# Designing a minibinder against a bacterial blue copper protein

The target was a bacterial protein containing a blue (type 1) copper domain.

Target sequence: MAHAHGDAHGKPAGPVVKEQKPWGIAAEPRQARRTIEILMTDDMKLSPNHLDVREGETLRLRAINKGKVMHEIVIGTSAELAEHAEMMKKFPNMEHEEPYMAHVPPGKQGDIVWTFNRPGDFEFACLIAGHFEAGMRGTIRVTPRA

Its site combined a helix bearing acidic residues, a methionine and a lysine with nearby loops of mixed charged and hydrophobic character. The binder was a 76-residue helical miniprotein.

Starting binder: NEEREERLRERLRDLAMLYRYFMRKLRALLRGFREQAREGGPTPELIRQFIRRFRRMLRNYVELVLQVLREMAADQ

Predicted starting complex, target first:
Amino acid sequence: MAHAHGDAHGKPAGPVVKEQKPWGIAAEPRQARRTIEILMTDDMKLSPNHLDVREGETLRLRAINKGKVMHEIVIGTSAELAEHAEMMKKFPNMEHEEPYMAHVPPGKQGDIVWTFNRPGDFEFACLIAGHFEAGMRGTIRVTPRA
Amino acid sequence: NEEREERLRERLRDLAMLYRYFMRKLRALLRGFREQAREGGPTPELIRQFIRRFRRMLRNYVELVLQVLREMAADQ
Repeated sequence: MAHAHGDAHGKPAGPVVKEQKPWGIAAEPRQARRTIEILMTDDMKLSPNHLDVREGETLRLRAINKGKVMHEIVIGTSAELAEHAEMMKKFPNMEHEEPYMAHVPPGKQGDIVWTFNRPGDFEFACLIAGHFEAGMRGTIRVTPRA
Repeated sequence: NEEREERLRERLRDLAMLYRYFMRKLRALLRGFREQAREGGPTPELIRQFIRRFRRMLRNYVELVLQVLREMAADQ
């Protein structure tokens, strides 16, 4: 049984809710073939800020907050992330919990386990107001299988 | 007054924004459901997951709309 969440506190145990997104679909932790650690710092940087992925690959993205403020990783297309960031500024109490997100308090970590089953160019970002505008984002290239 | 009118226009824009966002999210949900159903059939589990996600999405939309409507009433 696997969970995805932004802190050490568990959510109710249950199957991962799966919805096919343009950038892929949620996966069970045991399906991950490799783990990429993404360090998040208060100077609004994500490291690494570019991921190369093969179509069909399942990754564990481990977001590690090295700073003293809240950060997050949200996967999406460039357009969807920009729209979502604007929605959050307008409606800060809007529900913001999805399997392609990790909300990470200072000094903590969180995992996103994701299958990139669609080729293309996508992004990951922190959508917290101010952080997104400061460029706290990275890119994902999903290369088609030959 | 002019300030009251401007707040009303802003609230109406908020409702339109919420509607467009919700409709885009709903279309994405339906597209994903169709893809999954074609690949593995509309299993009872897939249908239950779709219903859960749709109900959650609808609840979230309604809550935000009600928030805007309450703010609009308070602006009077």

All structures and binding outcomes here were computed, and none was tested by experiment. Each round mutated the current lead, initially the starting binder, and was compared with it.

## Round 1: A28I

A28I, in the binder's first helix, made computed binding go down. Alanine had only grazed target E19 and Q20, whereas isoleucine packed on target V17 with the binder in a different pose. The branched side chain perhaps did not fit this design's original arrangement. The starting binder remained the lead.

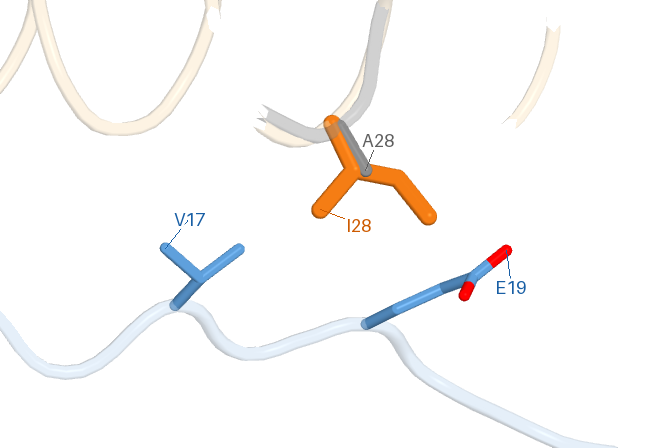
A28I near target V17 and E19, with the old binder overlaid on the new pose, the old side chain gray, the new one orange and target residues blue. Throughout, dashed lines are the polar contacts of just the one model drawn; some don't hold up in repeat predictions, and the text doesn't count them.

## Round 2: M17A

M17A, in the first helix, was predicted to destabilize the complex. Methionine had lain across target E86, M87 and K90; alanine reached only M87. The pose shifted, and new contacts elsewhere apparently did not repay the lost packing. The mutation was dropped.

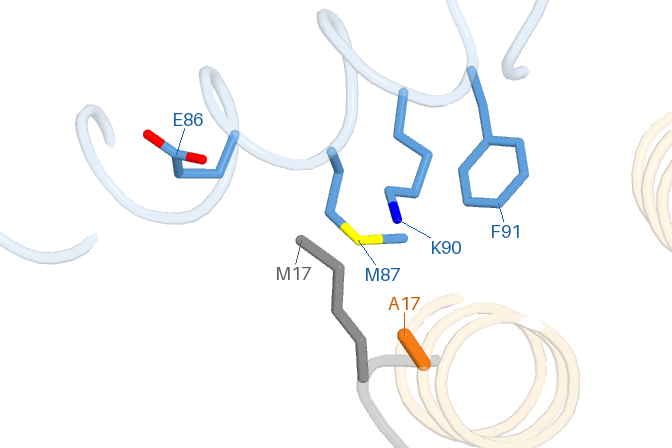
M17A beside target E86, M87, K90 and F91.

## Round 3: R31Y and Q36L

With R31Y and Q36L, both in the first helix, the binder was more likely to bind, by the model. R31 had made no lasting contact, but tyrosine packed on target Q20, K21 and P22 and hydrogen-bonded to R118. Leucine packed on target Q20, which glutamine had only brushed. Both plausibly added buried surface against this loop, though their contributions could not be separated. The double mutant became the current lead.

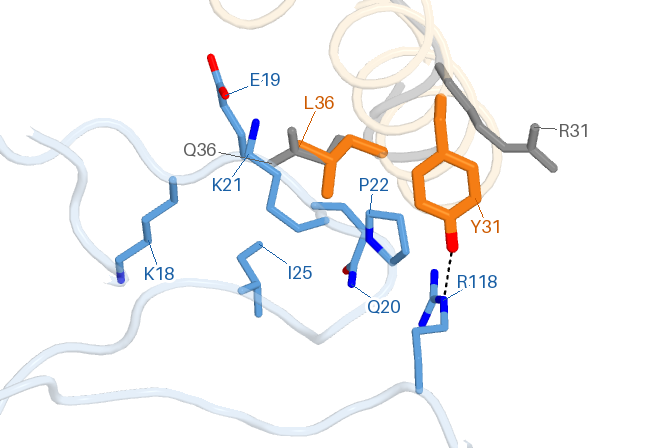
R31Y and Q36L among target K18, E19, Q20, K21, P22, I25 and R118.

## Round 4: R20L and Y21W

Computed binding fell sharply with R20L and Y21W in the first helix. Leucine lost the arginine's faint contact with target E83. Tryptophan kept the tyrosine's packing on target M87 and M94 but not on E83, and binder Y31 lost its hold on target K21 and R118. The larger ring may have fitted poorly, but either mutation could have been responsible. Neither was kept.

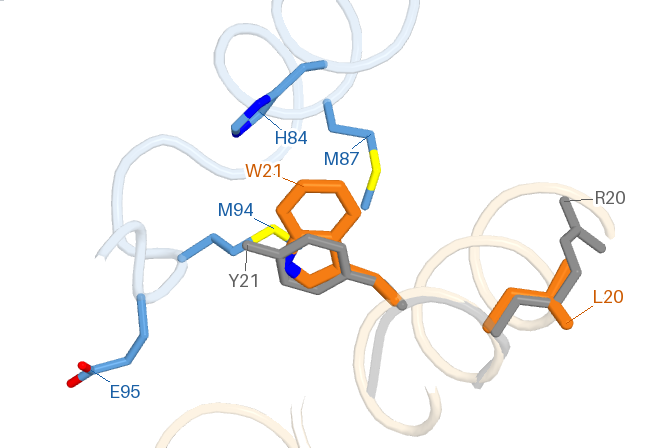
R20L and Y21W with target H84, M87, M94 and E95, the old binder overlaid on the new pose.

## Round 5: L18I

L18I, in the first helix, was predicted to stabilize the complex. Both isomers packed on target M87 and F91, and binder Q67 now also packed on F91. The different branching may have suited this hydrophobic patch, although the contacts explained little. I18 joined the current lead.

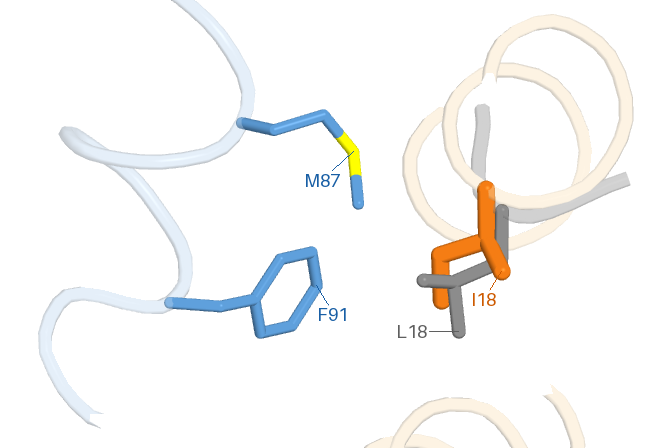
L18I against target M87 and F91.

## Round 6: M17A

On the updated lead, M17A made the binder less likely to bind, by the model. Methionine's packing on target E86, M87 and K90 shrank to a light touch on M87, and the salt bridge from binder E10 to target K90 disappeared. Alanine again seemed too short to cover the target helix, and M17 stayed.

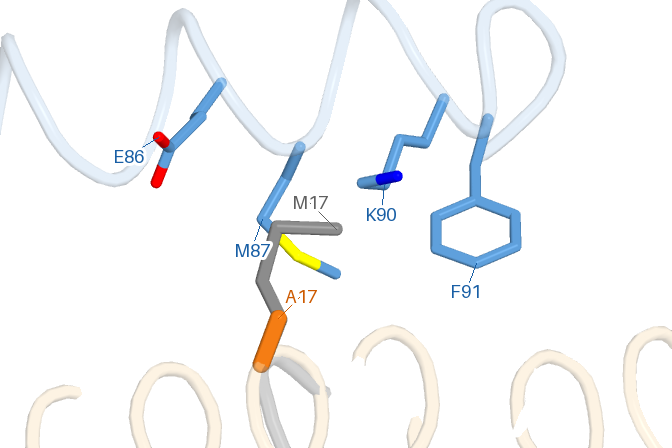
M17A with target E86, M87, K90 and F91.

## Round 7: L29A

L29A, in the first helix, lowered computed binding. Both side chains only skimmed target E19, yet binder Y31 lost its packing on target Q20, K21 and P22. Leucine may therefore have helped indirectly, by positioning this stretch of helix. The lead was unchanged.

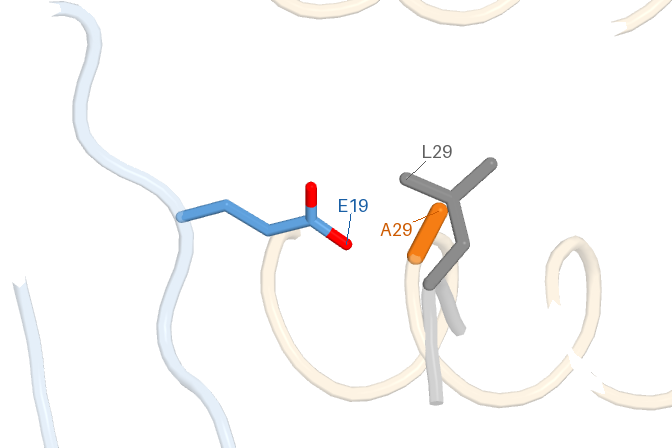
L29A near target E19.

## Round 8: R56F

R56F, in the second helix, was predicted to destabilize the complex. Arginine had formed salt bridges with target E95 and E98 and a hydrogen bond to the E97 backbone. Phenylalanine hardly reached E95, and binder N60 lost its hydrogen bond to that residue. An uncharged ring seemed a poor partner for this acidic loop, and R56 was retained.

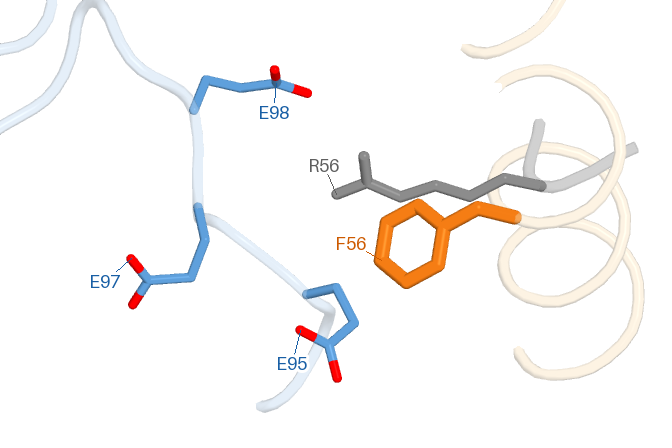
R56F facing target E95, E97 and E98.

## Round 9: G32K

G32K, in the first helix, left the binder far less likely to bind, by the model. Glycine had lightly touched target Q20; with lysine, no reliable pose emerged. There may have been no room for a long side chain so near the loop. The mutation was discarded.

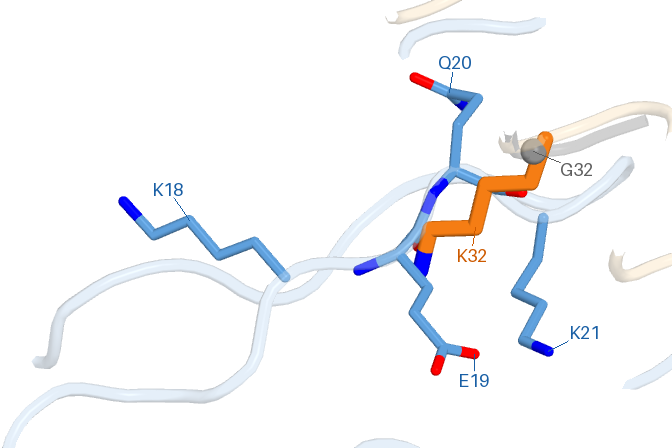
G32K laid onto the earlier design's pose, near target K18, E19, Q20 and K21.

## Round 10: E35D and L36I

Together, E35D and L36I in the first helix sent computed binding steeply down. Glutamate had packed on target Q20 and formed a salt bridge with R118, which the shorter aspartate scarcely reached. Isoleucine brushed only target Q20, where leucine had also grazed K18, E19 and I25. Binder Y31 lost its loop packing too. Reduced reach was a plausible cause, but neither mutation was isolated, and both were dropped.

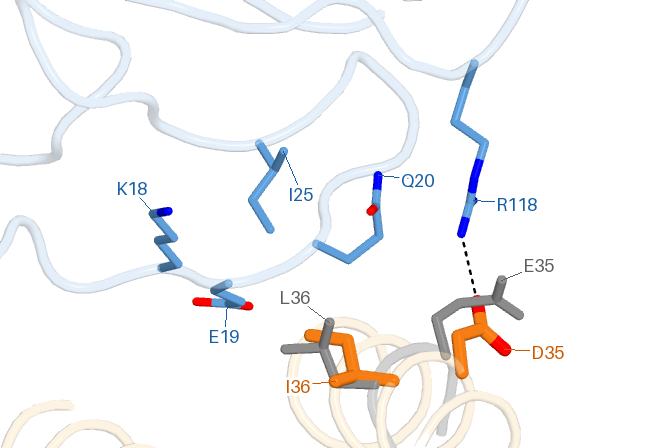
E35D and L36I with target K18, E19, Q20, I25 and R118.

## Round 11: M17F

M17F, in the first helix, was predicted to destabilize the complex greatly. Phenylalanine kept target M87 but traded E86 and K90 for M94. The pose shifted, and binder Y31 came off target Q20, K21 and P22. Taken with the alanine results, this suggested a need for length with flexibility. Methionine remained.

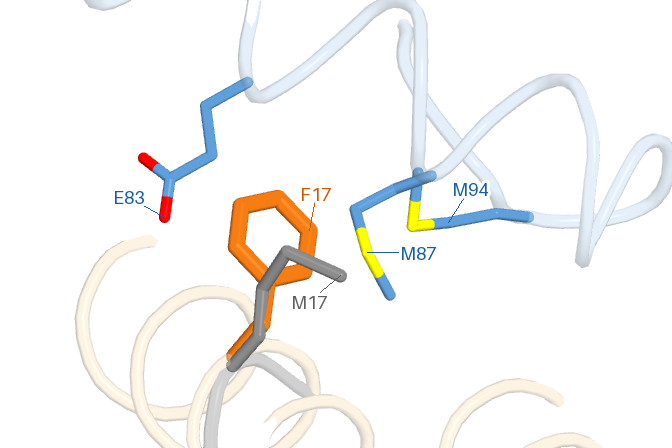
M17F with target E83, M87 and M94, the old binder overlaid on the new pose.

## Round 12: I18Y and E35Q

By the model, I18Y with E35Q, both in the first helix, was much less likely to bind. Tyrosine added target M94 to isoleucine's contacts with M87 and F91, while glutamine lost glutamate's contacts with Q20 and R118. The pose moved, separating binder Y31 from target K21, P22 and R118. Extra bulk, lost charge or both could have been at fault. The pair was set aside.

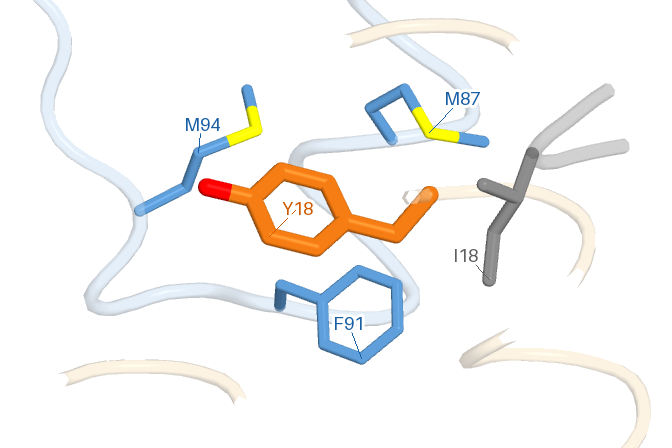
I18Y against target M87, F91 and M94.

## Round 13: E10L and L64S

Computed binding dropped heavily with E10L in the first helix and L64S in the second. E10 had formed a salt bridge with target K90, and L64 had packed on target F91 and M94. The variant had no dependable pose. Removing a charge pair and putting a small polar group against a hydrophobic patch could each have contributed. The lead stood.

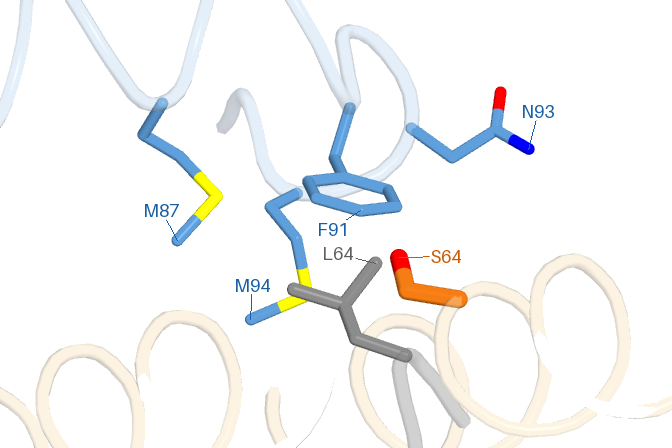
L64S near target M87, F91, N93 and M94.

## Round 14: A28I

A28I, in the first helix, was predicted to stabilize the complex when made on the current lead. Alanine had just touched target Q20, but isoleucine packed on P22, W23 and E80. Binder R24 gained packing on target A79, while binder Y31 gave up Q20. Unlike in round 1, the binder already carried I18, Y31 and L36, which may have held it where isoleucine could reach the proline and tryptophan. A mutation's value thus depended on its background. I28 was carried forward.

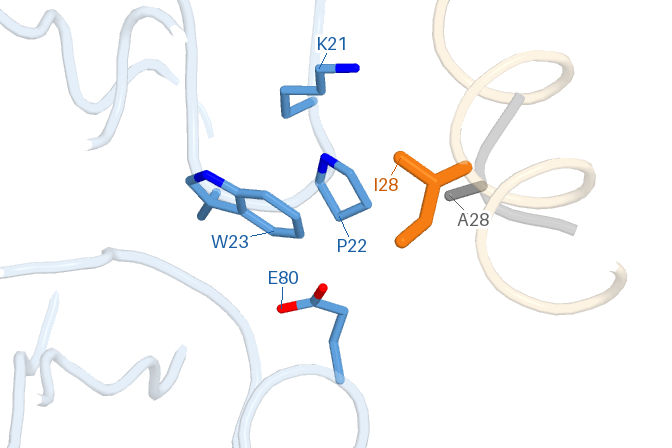
A28I beside target K21, P22, W23 and E80.

## Round 15: E35Q and Q49R

Computed binding went down with E35Q in the first helix and Q49R in the second. Q35 still packed on target Q20, but a hydrogen bond replaced the salt bridge to R118. Q49 had packed on target V17 and bonded to its backbone; arginine bonded to the K18 backbone instead. Either the lost charge pair or the lost packing might have mattered. Neither mutation was adopted.

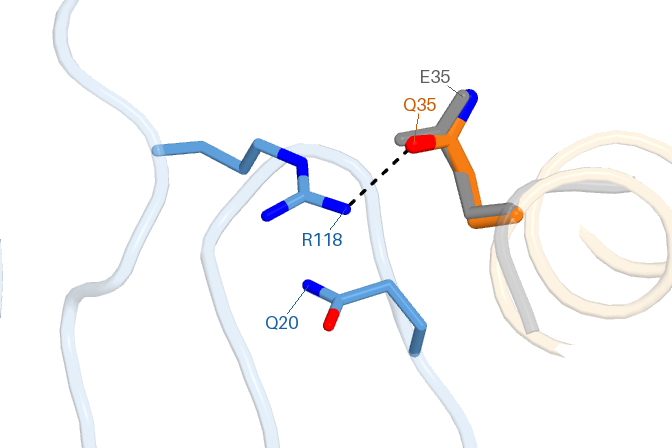
E35Q with target Q20 and R118.

## Round 16: L26F and Y31R

L26F and Y31R, in the first helix, made the binder far less likely to bind, by the model. Neither residue at position 26 held a steady target contact. Arginine lost the tyrosine's contacts with target K21, P22 and R118 and packed on V17 in a different pose. This fitted an anchoring role for Y31, although L26F could also have disturbed the binder. Both were rejected.

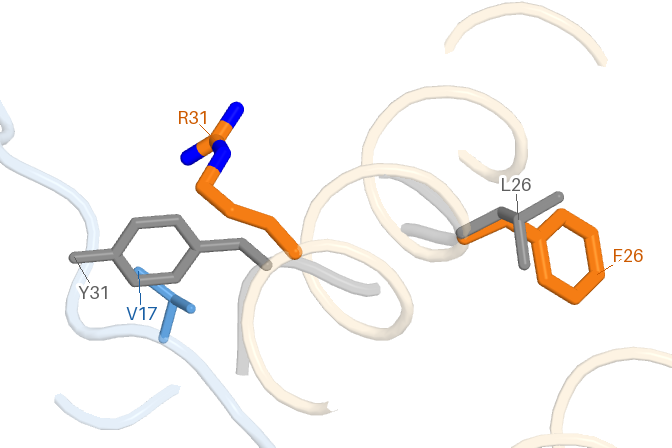
L26F and Y31R with target V17, the old binder overlaid on the new pose.

## The final design

The best design came from round 14 and carried L18I, A28I, R31Y and Q36L. Its interface was confidently modelled, and its computed binding was far above that of the starting binder.

Final binder: NEEREERLRERLRDLAMIYRYFMRKLRILLYGFRELAREGGPTPELIRQFIRRFRRMLRNYVELVLQVLREMAADQ

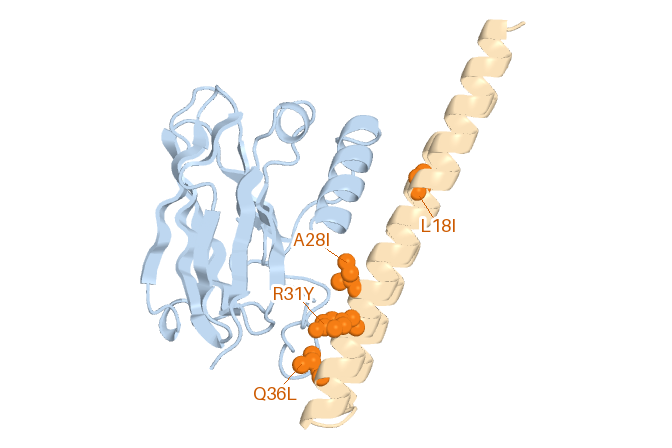
The final complex, with the target pale blue, the binder pale orange and side chains that differ from the start as orange spheres.

## What the predictions favored

On target M87, F91 and M94, the predictions favored hydrophobic cover: flexible M17, branched I18, aromatic Y21 and aliphatic L64 and V68 from the binder. Around target Q20 to W23, they favored binder Y31 and L36 and, with those and I18 in place, I28.

Complementary charges bordered this packing. Binder E10 and D14 paired with target K90, binder E35 with target R118, binder R24 with target E83, and binder R53 and R56 with the target's acidic loop residues.

The changes to avoid were alanine or phenylalanine at binder position 17, alanine at 29, lysine in place of G32 and phenylalanine in place of R56. Larger rings at 18 or 21, serine at 64 and shortening or neutralizing E35 were also suspect, though tried only in pairs. Overall, the predictions favored side chains that covered the hydrophobic patch while leaving binder Y31 seated on the target loop.